# Changing a nanobody against an Enterococcus acetyltransferase

The target was [ribosomal protein bS18]-alanine N-acetyltransferase from Enterococcus, and the binder was a nanobody. Every structure and effect on binding described here came from computation, and none was measured in an experiment.

Target sequence: MNKLLNKEELPAKSEELLWQLAEASYQDGSPWTCEQFKQDLAAVDSHYLVLQPMEAFVSYRRVLDEAEIFNLAVLPEKKGQGLGKLLLQAVIQSCQSAGVERIFLEVRVRNFPAQALYLRMGFEIIGRRKNYYSHPQEDALIMEKKVRPASIK

Starting design: EVQLLESGGGLVQPGGSLRLSCAASGFLFNWLLPSWVRQAPGKGPEWVSGIGYRSGKTYYADSVKGRFTISRDNSKNTLYLQMNSLRAEDTAVYYCARVIQYDGELYIDYRGQGTLVTVSS

The two are predicted to dock like this:
């Protein structure tokens, strides 16, 4: 069974491996450069969950009762096996335990497989940003998941 | 390069009002919680107010609730703090800041050079 690592458990120079995984995973290549991954890994408030052996990862940040997912990537040959769902469930659980009430993300309007996954996980479309992505230029959908506390209303 | 530039400070009498502004430039990633922090003479920094970048939800320290209002104009990349019913204890240098949360605590990751607010008779 694959092991799920957090950021602090990653070996040195993991930014190159994460970038390569994102390059392979996204239809239009990684939304971040390798240098951006390096900078984000060095930030004290970034969170990563990585499925060994570097088959998938998710990156996110949270503050107070809000969080945002920045990357979710799965090796192409491993897609369709529930790895994206597994990572999202782990993020949602981590965010709920931390008192997060809302999780946000952005996704290309033509990335229908990712949108379908997010909808199944309880995210809803709340907006659209024109020409947010490049190469190719494309709108982003803004999606939100409300996370309820484990306790009664 | 990230730059935060505060303005709008000055001398005001108790009960008066001021509006602070913060011009932000160079942000490659969205601020999750754009914030105002302040530091009074001889004291440590105090978080005053924040606004959720995506949600627009406003958050306030108890010491300023009901008197201060945070707002943001995303089209101008500007953060504001409307300060009403000012008191002597509000005297401080006010900074706009990127505030992060780590291990349950809020930290100032990055701030501007600040604007001085003096509340005195």
């Amino acid at each position: 069974m694959n092991k799920l690592l957090n950021k602090e458990e990653l070996p040195a120079k993991s930014e190159e491996l994460l970038w390569q995984l994102a390059e392979a995973s996204y239809q239009d290549g990684s939304p971040w450069t390798c240098e951006q991954f390096k900078q984000d890994l060095a930030a004290v408030d970034s969170h990563y969950l990585v499925l060994q052996p570097m088959e998938a990862f998710v990156s996110y940040r949270r503050v107070l009762d809000e969080a945002e997912i920045f990357n979710l990537a799965v090796l192409p040959e491993k897609k369709g096996q529930g790895l994206g769902k597994l990572l999202l469930q782990a993020v949602i659980q981590s965010c709920q335990s931390a008192g997060v009430e809302r999780i946000f993300l952005e996704v290309r309007v033509r990335n229908f497989p990712a949108q379908a996954l997010y909808l199944r996980m309880g995210f809803e479309i709340i907006g659209r940003r024109k020409n947010y992505y490049s190469h190719p230029q494309e709108d982003a959908l803004i999606m939100e998941k409300k996370v309820r506390p484990a306790s009664i209303k | 390069e990230v730059q935060l530039l505060e303005s709008g400070g000055g001398l005001v009498q108790p009960g008066g009002s001021l509006r602070l502004s913060c011009a932000a430039s160079g942000f490659l990633f969205n601020w999750l919680l754009p914030s105002w922090v302040r530091q009074a003479p001889g004291k440590g920094p105090e978080w005053v107010s924040g606004i959720g970048y995506r949600s627009g939800k406003t958050y306030y320290a108890d010491s300023v609730k009901g008197r201060f209002t945070i707002s943001r104009d995303n089209s101008k990349n500007t953060l504001y703090l409307q300060m009403n019913s000012l008191r002597a204890e509000d005297t401080a240098v006010y900074y706009c800041a990127r505030v992060i949360q780590y291990d349950g605590e809020l930290y100032i990751d990055y701030r501007g050079q600040g604007t001085l607010v003096t509340v005195s008779s």

Residues are numbered sequentially along each chain, without an antibody numbering scheme.

The starting design used all three binding loops. In CDR1, F29 rested on target W32, while L32 and L33 covered the target stretch from R61 to L64. In CDR2, R54 formed salt bridges with target E68 and E106, close to the target's positively charged R129. Binder S55, K57 and Y59 engaged the target's acidic pair D65 and E66. In CDR3, R98 and I100 met target D45, while Q101 and L106 lay against target L64.

## N30->H, G52->L, R54->Y and E105->R

Together, N30->H, G52->L, R54->Y and E105->R were predicted to boost binding. Binder N30 had lacked a steady contact, whereas H30 hydrogen-bonded to target E68, E106 and Y132. Binder L52 pressed against target E66, which glycine had only grazed.

Binder Y54 replaced the salt bridges to target E68 and E106 with hydrogen bonds, reached target I142 and added a backbone bond to target E66. A neutral ring may have suited this mixed surface by avoiding repulsion from target R129. Binder R105 made no lasting contact. No single change could be credited, and all four entered the working design.

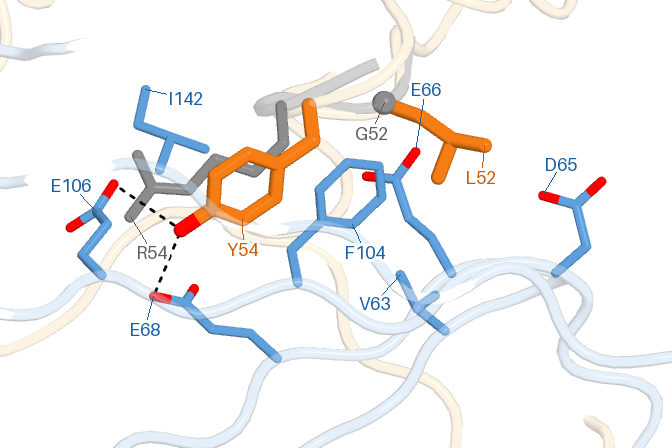
R54->Y and G52->L near target E66, E68, F104 and E106, with old side chains gray, new ones orange and target residues blue. In every panel, a dashed line is a polar contact in that particular model; a bond that most other predictions lack is treated as absent in the text.

## L33->Y, Y54->N, S55->H and Q101->L

The mutant carrying L33->Y, Y54->N, S55->H and Q101->L was predicted to bind far worse and was dropped. It could not be placed reliably on the target, so its contacts were unknown. The replaced residues had held both the V63 and L64 patch and the target's glutamate-rich strands, and disturbing both may have been too much.

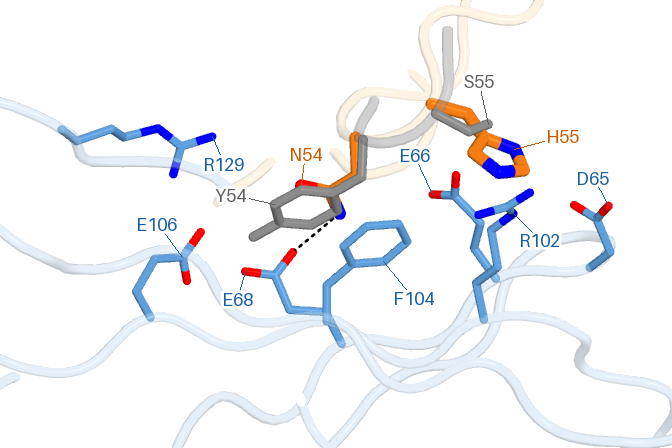
Y54->N and S55->H beside target E66, E68, F104 and E106.

## S55->T and Y102->W

For S55->T with Y102->W, the predicted effect was negative. Binder T55 kept the backbone bond to target E66 and touched target F104, but lost serine's side-chain hydrogen bond to E66. Binder W102 lay on target V44 as tyrosine had. The lost bond was a plausible cause, though not isolated, and neither change was kept.

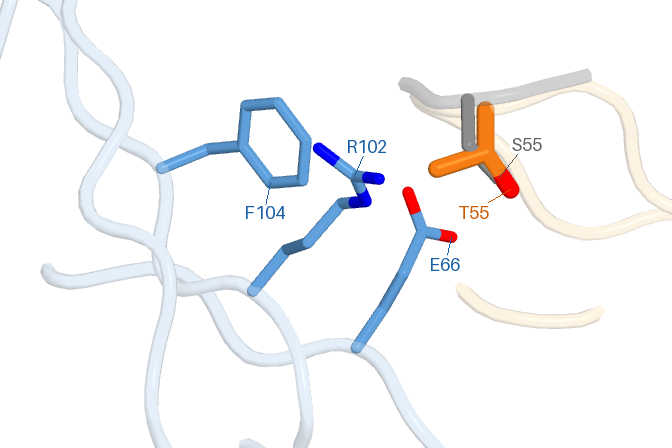
S55->T with target E66, R102 and F104.

## L32->I and L33->H

L32->I and L33->H were predicted to diminish binding greatly and were set aside. Binder I32 touched target E66 but lost R61, while binder H33 kept target V63 but lost L64. Isoleucine branches closer to the backbone and histidine is more polar, so the pair probably fitted this stretch less closely than the leucines.

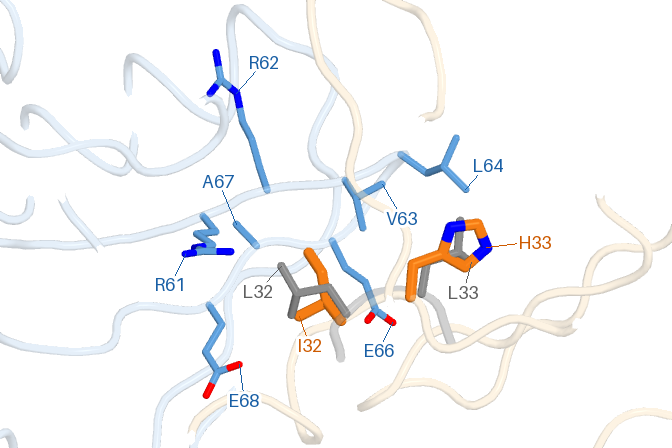
L32->I and L33->H along target R61, R62, V63 and L64.

## L28->F

With L28->F alone, the nanobody was predicted to bind better. Phenylalanine retained leucine's contacts with target W32 and Q36 and extended to Q39, while binder L32 picked up target A67. The broader, flat side chain probably covered this surface more fully. F28 joined the working design.

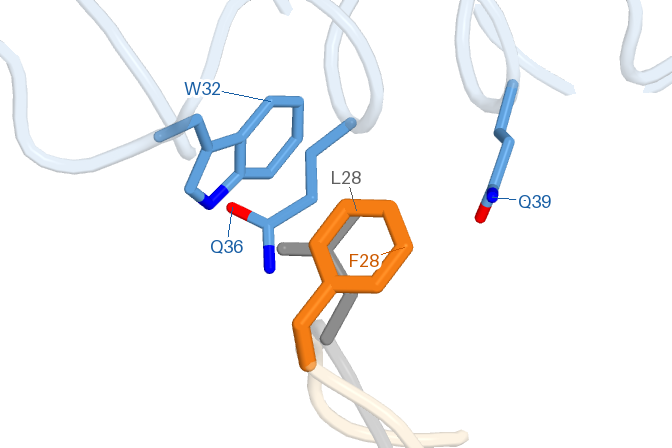
L28->F beside target W32, Q36 and Q39.

## I108->L

I108->L left predicted binding essentially unchanged. Neither side chain made steady contact with the target, which was consistent with a neutral swap. The working design kept I108.

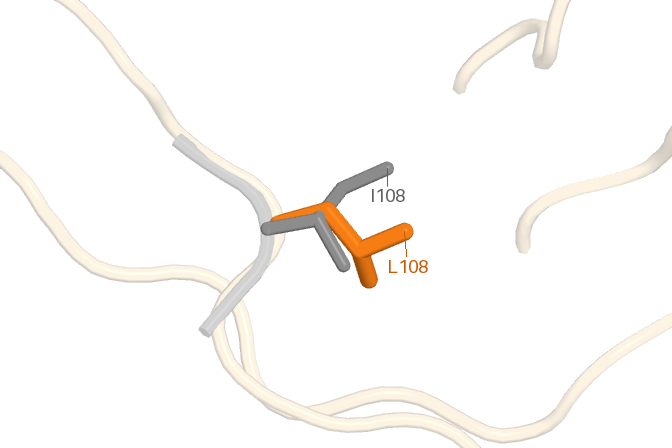
I108->L, with no target residue near enough to be drawn.

## F28->Y and F29->L

The predicted effect of F28->Y with F29->L was negative. Binder F28 had lain against target W32, Q36 and Q39, and binder F29 by this stage rested on target R61 and F70. Neither replacement held a stable contact, and binder L32 lost target A67 and E68. This suggested a loosening across CDR1, and both phenylalanines stayed.

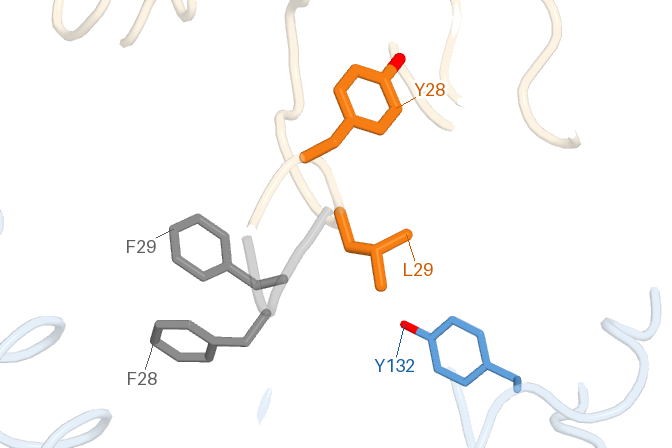
F28->Y and F29->L with target Y132, the old binder laid onto the new pose.

## H30->W and R98->N

A mutant combining H30->W and R98->N was predicted to bind much worse. Binder W30 leaned on target R61 in place of histidine's hydrogen bonds to target E68 and Y132. The short, neutral N98 gave up the binder's salt bridge to target D45. Losing polar anchors in two loops was a likely explanation, and both changes were discarded.

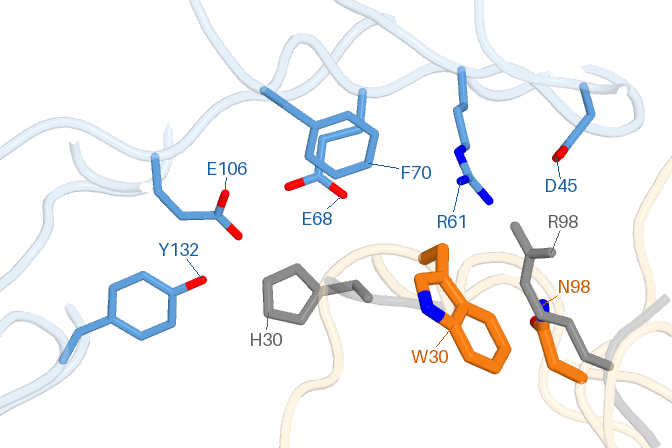
H30->W and R98->N among target D45, R61, E68 and Y132.

## F28->Y, Y54->F, Y102->F and L106->F

F28->Y, Y54->F, Y102->F and L106->F were together predicted to diminish binding. Binder F54 preserved the ring's packing but, lacking a hydroxyl, lost the hydrogen bonds to target E68 and E106. Binder Y28 this time held target W32 and Q36, though not Q39, while binder F102 and F106 lay on target V44 and L64, respectively. The missing hydroxyl may have mattered, but it was not tested alone. The working design stood.

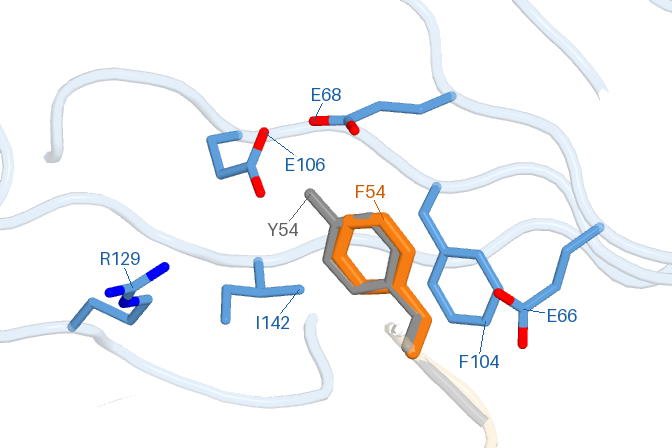
Y54->F amid target E66, E68, F104, E106 and I142.

## P34->M and Y102->D

The predicted effect of P34->M with Y102->D was positive. Binder position 34 had no steady target contact before or after, and binder D102 touched target V44 as tyrosine had, so direct contacts did not explain the gain. Elsewhere, binder L32 gained packing against target E66, and binder Y59 a hydrogen bond to target D65. Replacing a rigid proline might have let the loops settle differently. Both changes were carried forward.

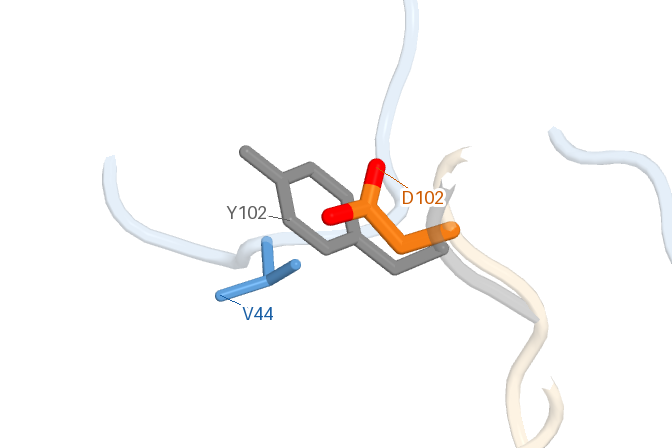
Y102->D next to target V44.

## Y53->E and Y54->S

Y53->E with Y54->S was predicted to diminish binding sharply. Binder E53 lost the backbone bond to target E66 and only brushed target R129, to which tyrosine had hydrogen-bonded. Binder S54 still reached target E68 and F104, but no longer E66, E106 or I142. Serine's hydroxyl apparently could not stand in for a whole tyrosine, and the mutant was dropped.

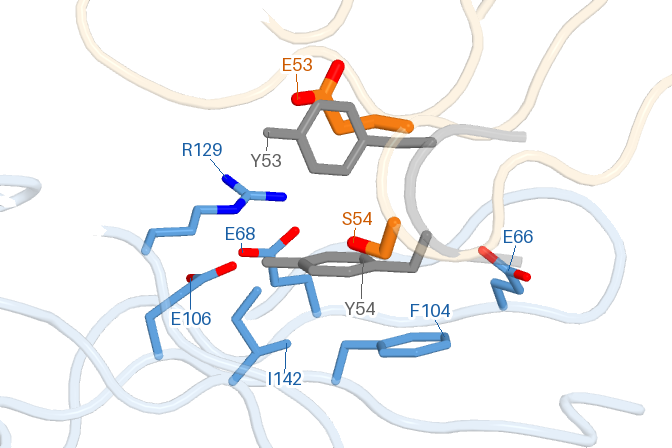
Y54->S and Y53->E near target E66, E68, F104 and R129.

## L32->K and L33->F

With L32->K and L33->F, the design was predicted to bind far worse. Binder K32 gained a salt bridge to target E68 but surrendered leucine's packing on target R61, R62, V63, E66 and A67. Binder F33 still covered target V63 and L64, while the bridge from binder R98 to target D45 disappeared. The new charge pair seemingly could not repay these losses, so the leucines remained.

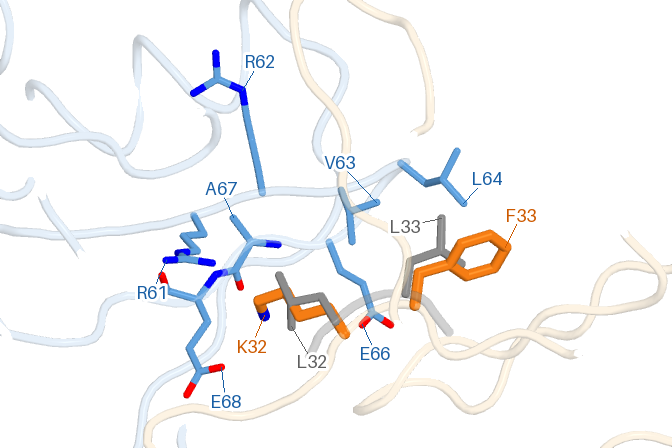
L32->K and L33->F with target R61, V63, L64 and E68.

## L32->W and Y53->W

L32->W plus Y53->W had a strongly negative predicted effect. Tryptophan at binder position 32 touched only target R61. Binder W53 lay against target R129 without tyrosine's hydrogen bonds to that residue and target E66. Binder F28 and F29 also lost contacts, suggesting that the added bulk displaced CDR1. Neither change was retained.

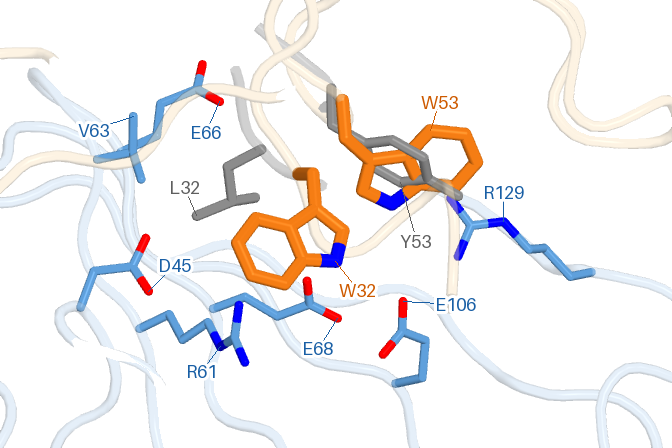
L32->W and Y53->W near target R61, V63, E66 and R129.

## H30->N, L52->G, Y54->R and I100->G

H30->N, L52->G, Y54->R and I100->G gave a mutant predicted to bind much worse, and it was discarded. The first three restored starting residues around the target's glutamates, while the last removed a side chain that had rested on target D45. No dependable binding geometry emerged, so the loss could not be traced to particular contacts.

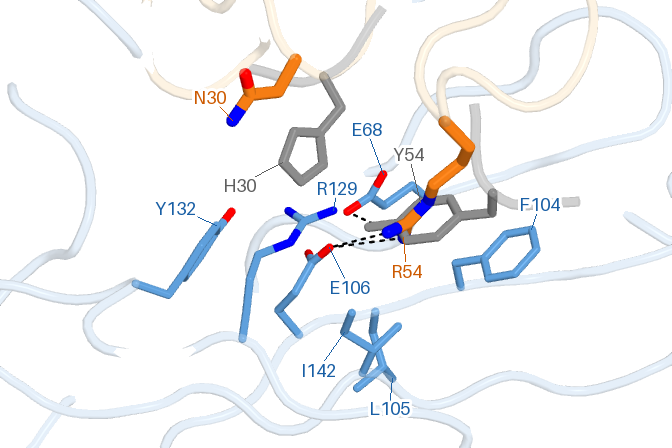
Y54->R and H30->N beside target E68, E106, R129 and Y132.

## L52->R and Y54->D

L52->R and Y54->D were predicted to diminish binding severely, and the working design was left as it was. The mutant's position on the target was uncertain. Binder L52 had leaned on target E66, and binder Y54 had bonded to target E68 and E106. Aspartate in that tyrosine's place would plausibly be repelled by the glutamates, besides lacking the ring.

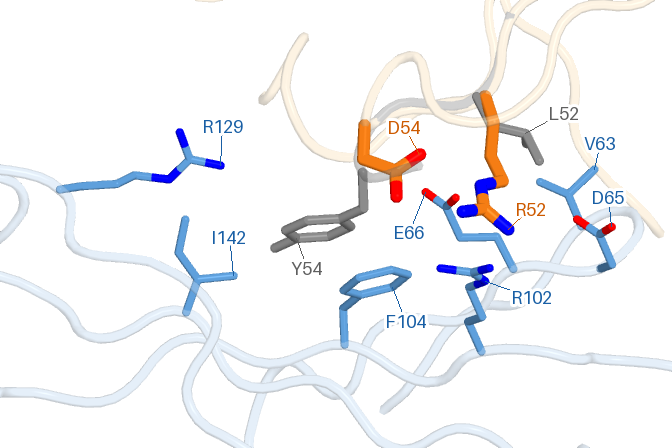
Y54->D and L52->R near target E66, F104 and R129, with the mutant laid onto the earlier design's pose.

## Y53->E and Q101->G

For Y53->E with Q101->G, the predicted effect was large and negative. Binder E53 formed a salt bridge with target R129 but again lacked the backbone bond to target E66. Binder G101 lost glutamine's packing on target V63 and its hydrogen bond to the backbone of target L64. The charge pair apparently did not compensate, and neither change was adopted.

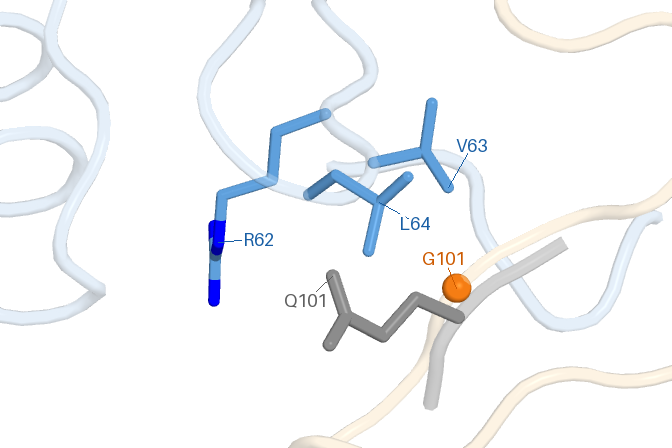
Q101->G beside target R62, V63 and L64.

## F28->L, Y54->R, Q101->E and D102->Y

The mutant with F28->L, Y54->R, Q101->E and D102->Y was predicted to bind far worse and was not kept. Binder L28 lost target W32. Binder R54 regained salt bridges to target E68 and E106, but lost target E66 and sat near the like charge of target R129. Binder E101 and Y102 preserved their predecessors' contacts. The contacts thus pointed toward positions 28 and 54, without separating their effects.

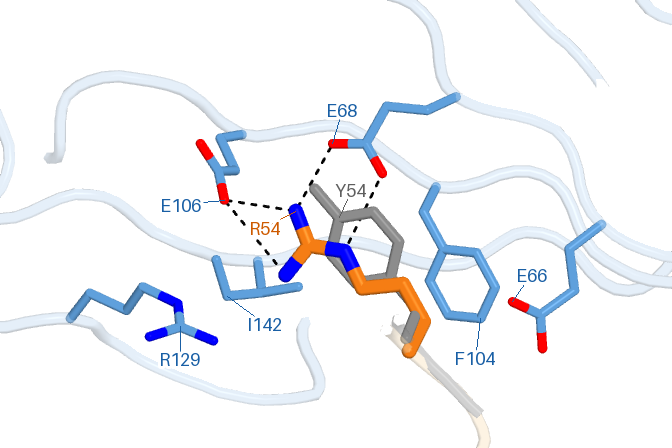
Y54->R among target E66, E68, E106 and R129.

## F28->V, L33->V, L52->N and Y53->H

F28->V, L33->V, L52->N and Y53->H were predicted to diminish binding greatly and were rejected. The complex could not be modelled with confidence. The replaced residues had touched target W32, Q36, V63, L64, E66 and R129, so smaller or more polar side chains may have loosened several patches at once.

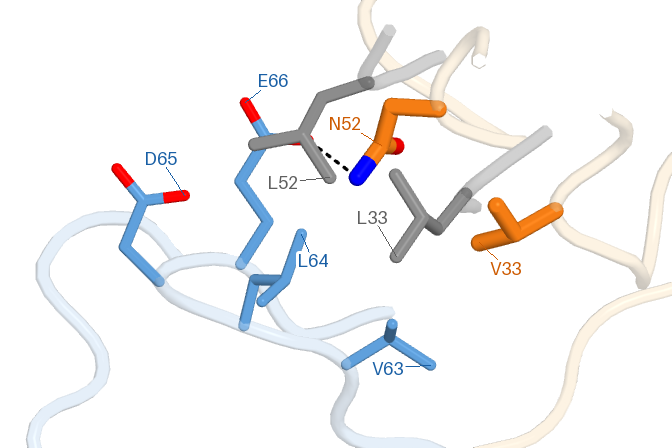
L52->N and L33->V with target V63, L64, D65 and E66.

## The final design and what the target favors

The best design carried L28->F, N30->H, P34->M, G52->L, R54->Y, Y102->D and E105->R. It was predicted to bind far better than the start, with a confidently modelled interface.

Final sequence: EVQLLESGGGLVQPGGSLRLSCAASGFFFHWLLMSWVRQAPGKGPEWVSGILYYSGKTYYADSVKGRFTISRDNSKNTLYLQMNSLRAEDTAVYYCARVIQDDGRLYIDYRGQGTLVTVSS

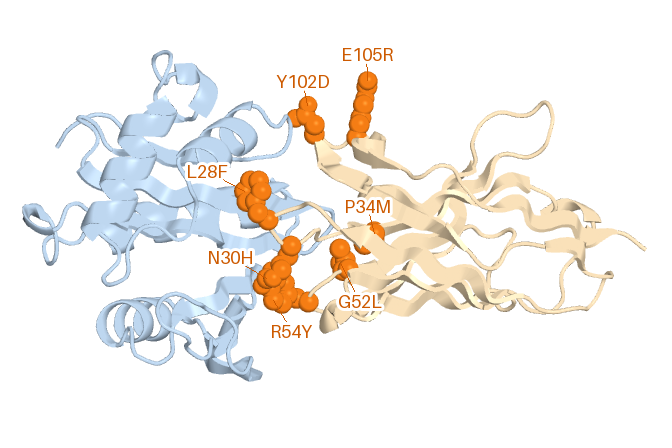
The whole final complex, with the target pale blue, the binder pale orange and side chains that differ from the start as orange spheres.

In CDR1, the predictions favored phenylalanine at 28 against target W32 and Q36, the only gain traced to a single change. They also favored binder F29 on target R61 and F70, binder H30 bonding to target E68 and Y132, and leucines at binder 32 and 33 around target V63.

In CDR2, they favored neutral side chains against the target's glutamates. Binder Y54 supplied both a ring for target F104 and I142 and a hydroxyl for target E68 and E106. Binder L52, Y53 and S55 gathered around target E66, and binder K57 paired with target D65. In CDR3, the favored design kept R98 opposite target D45 and Q101 reaching the backbone of target L64.

Mostly on the evidence of combined changes, the predictions argued against bulk or charge at binder 32, small or charged residues at 54, and glycine at 100 or 101. Mutants that gained a salt bridge while giving up close packing and hydrogen bonds were consistently predicted to bind worse.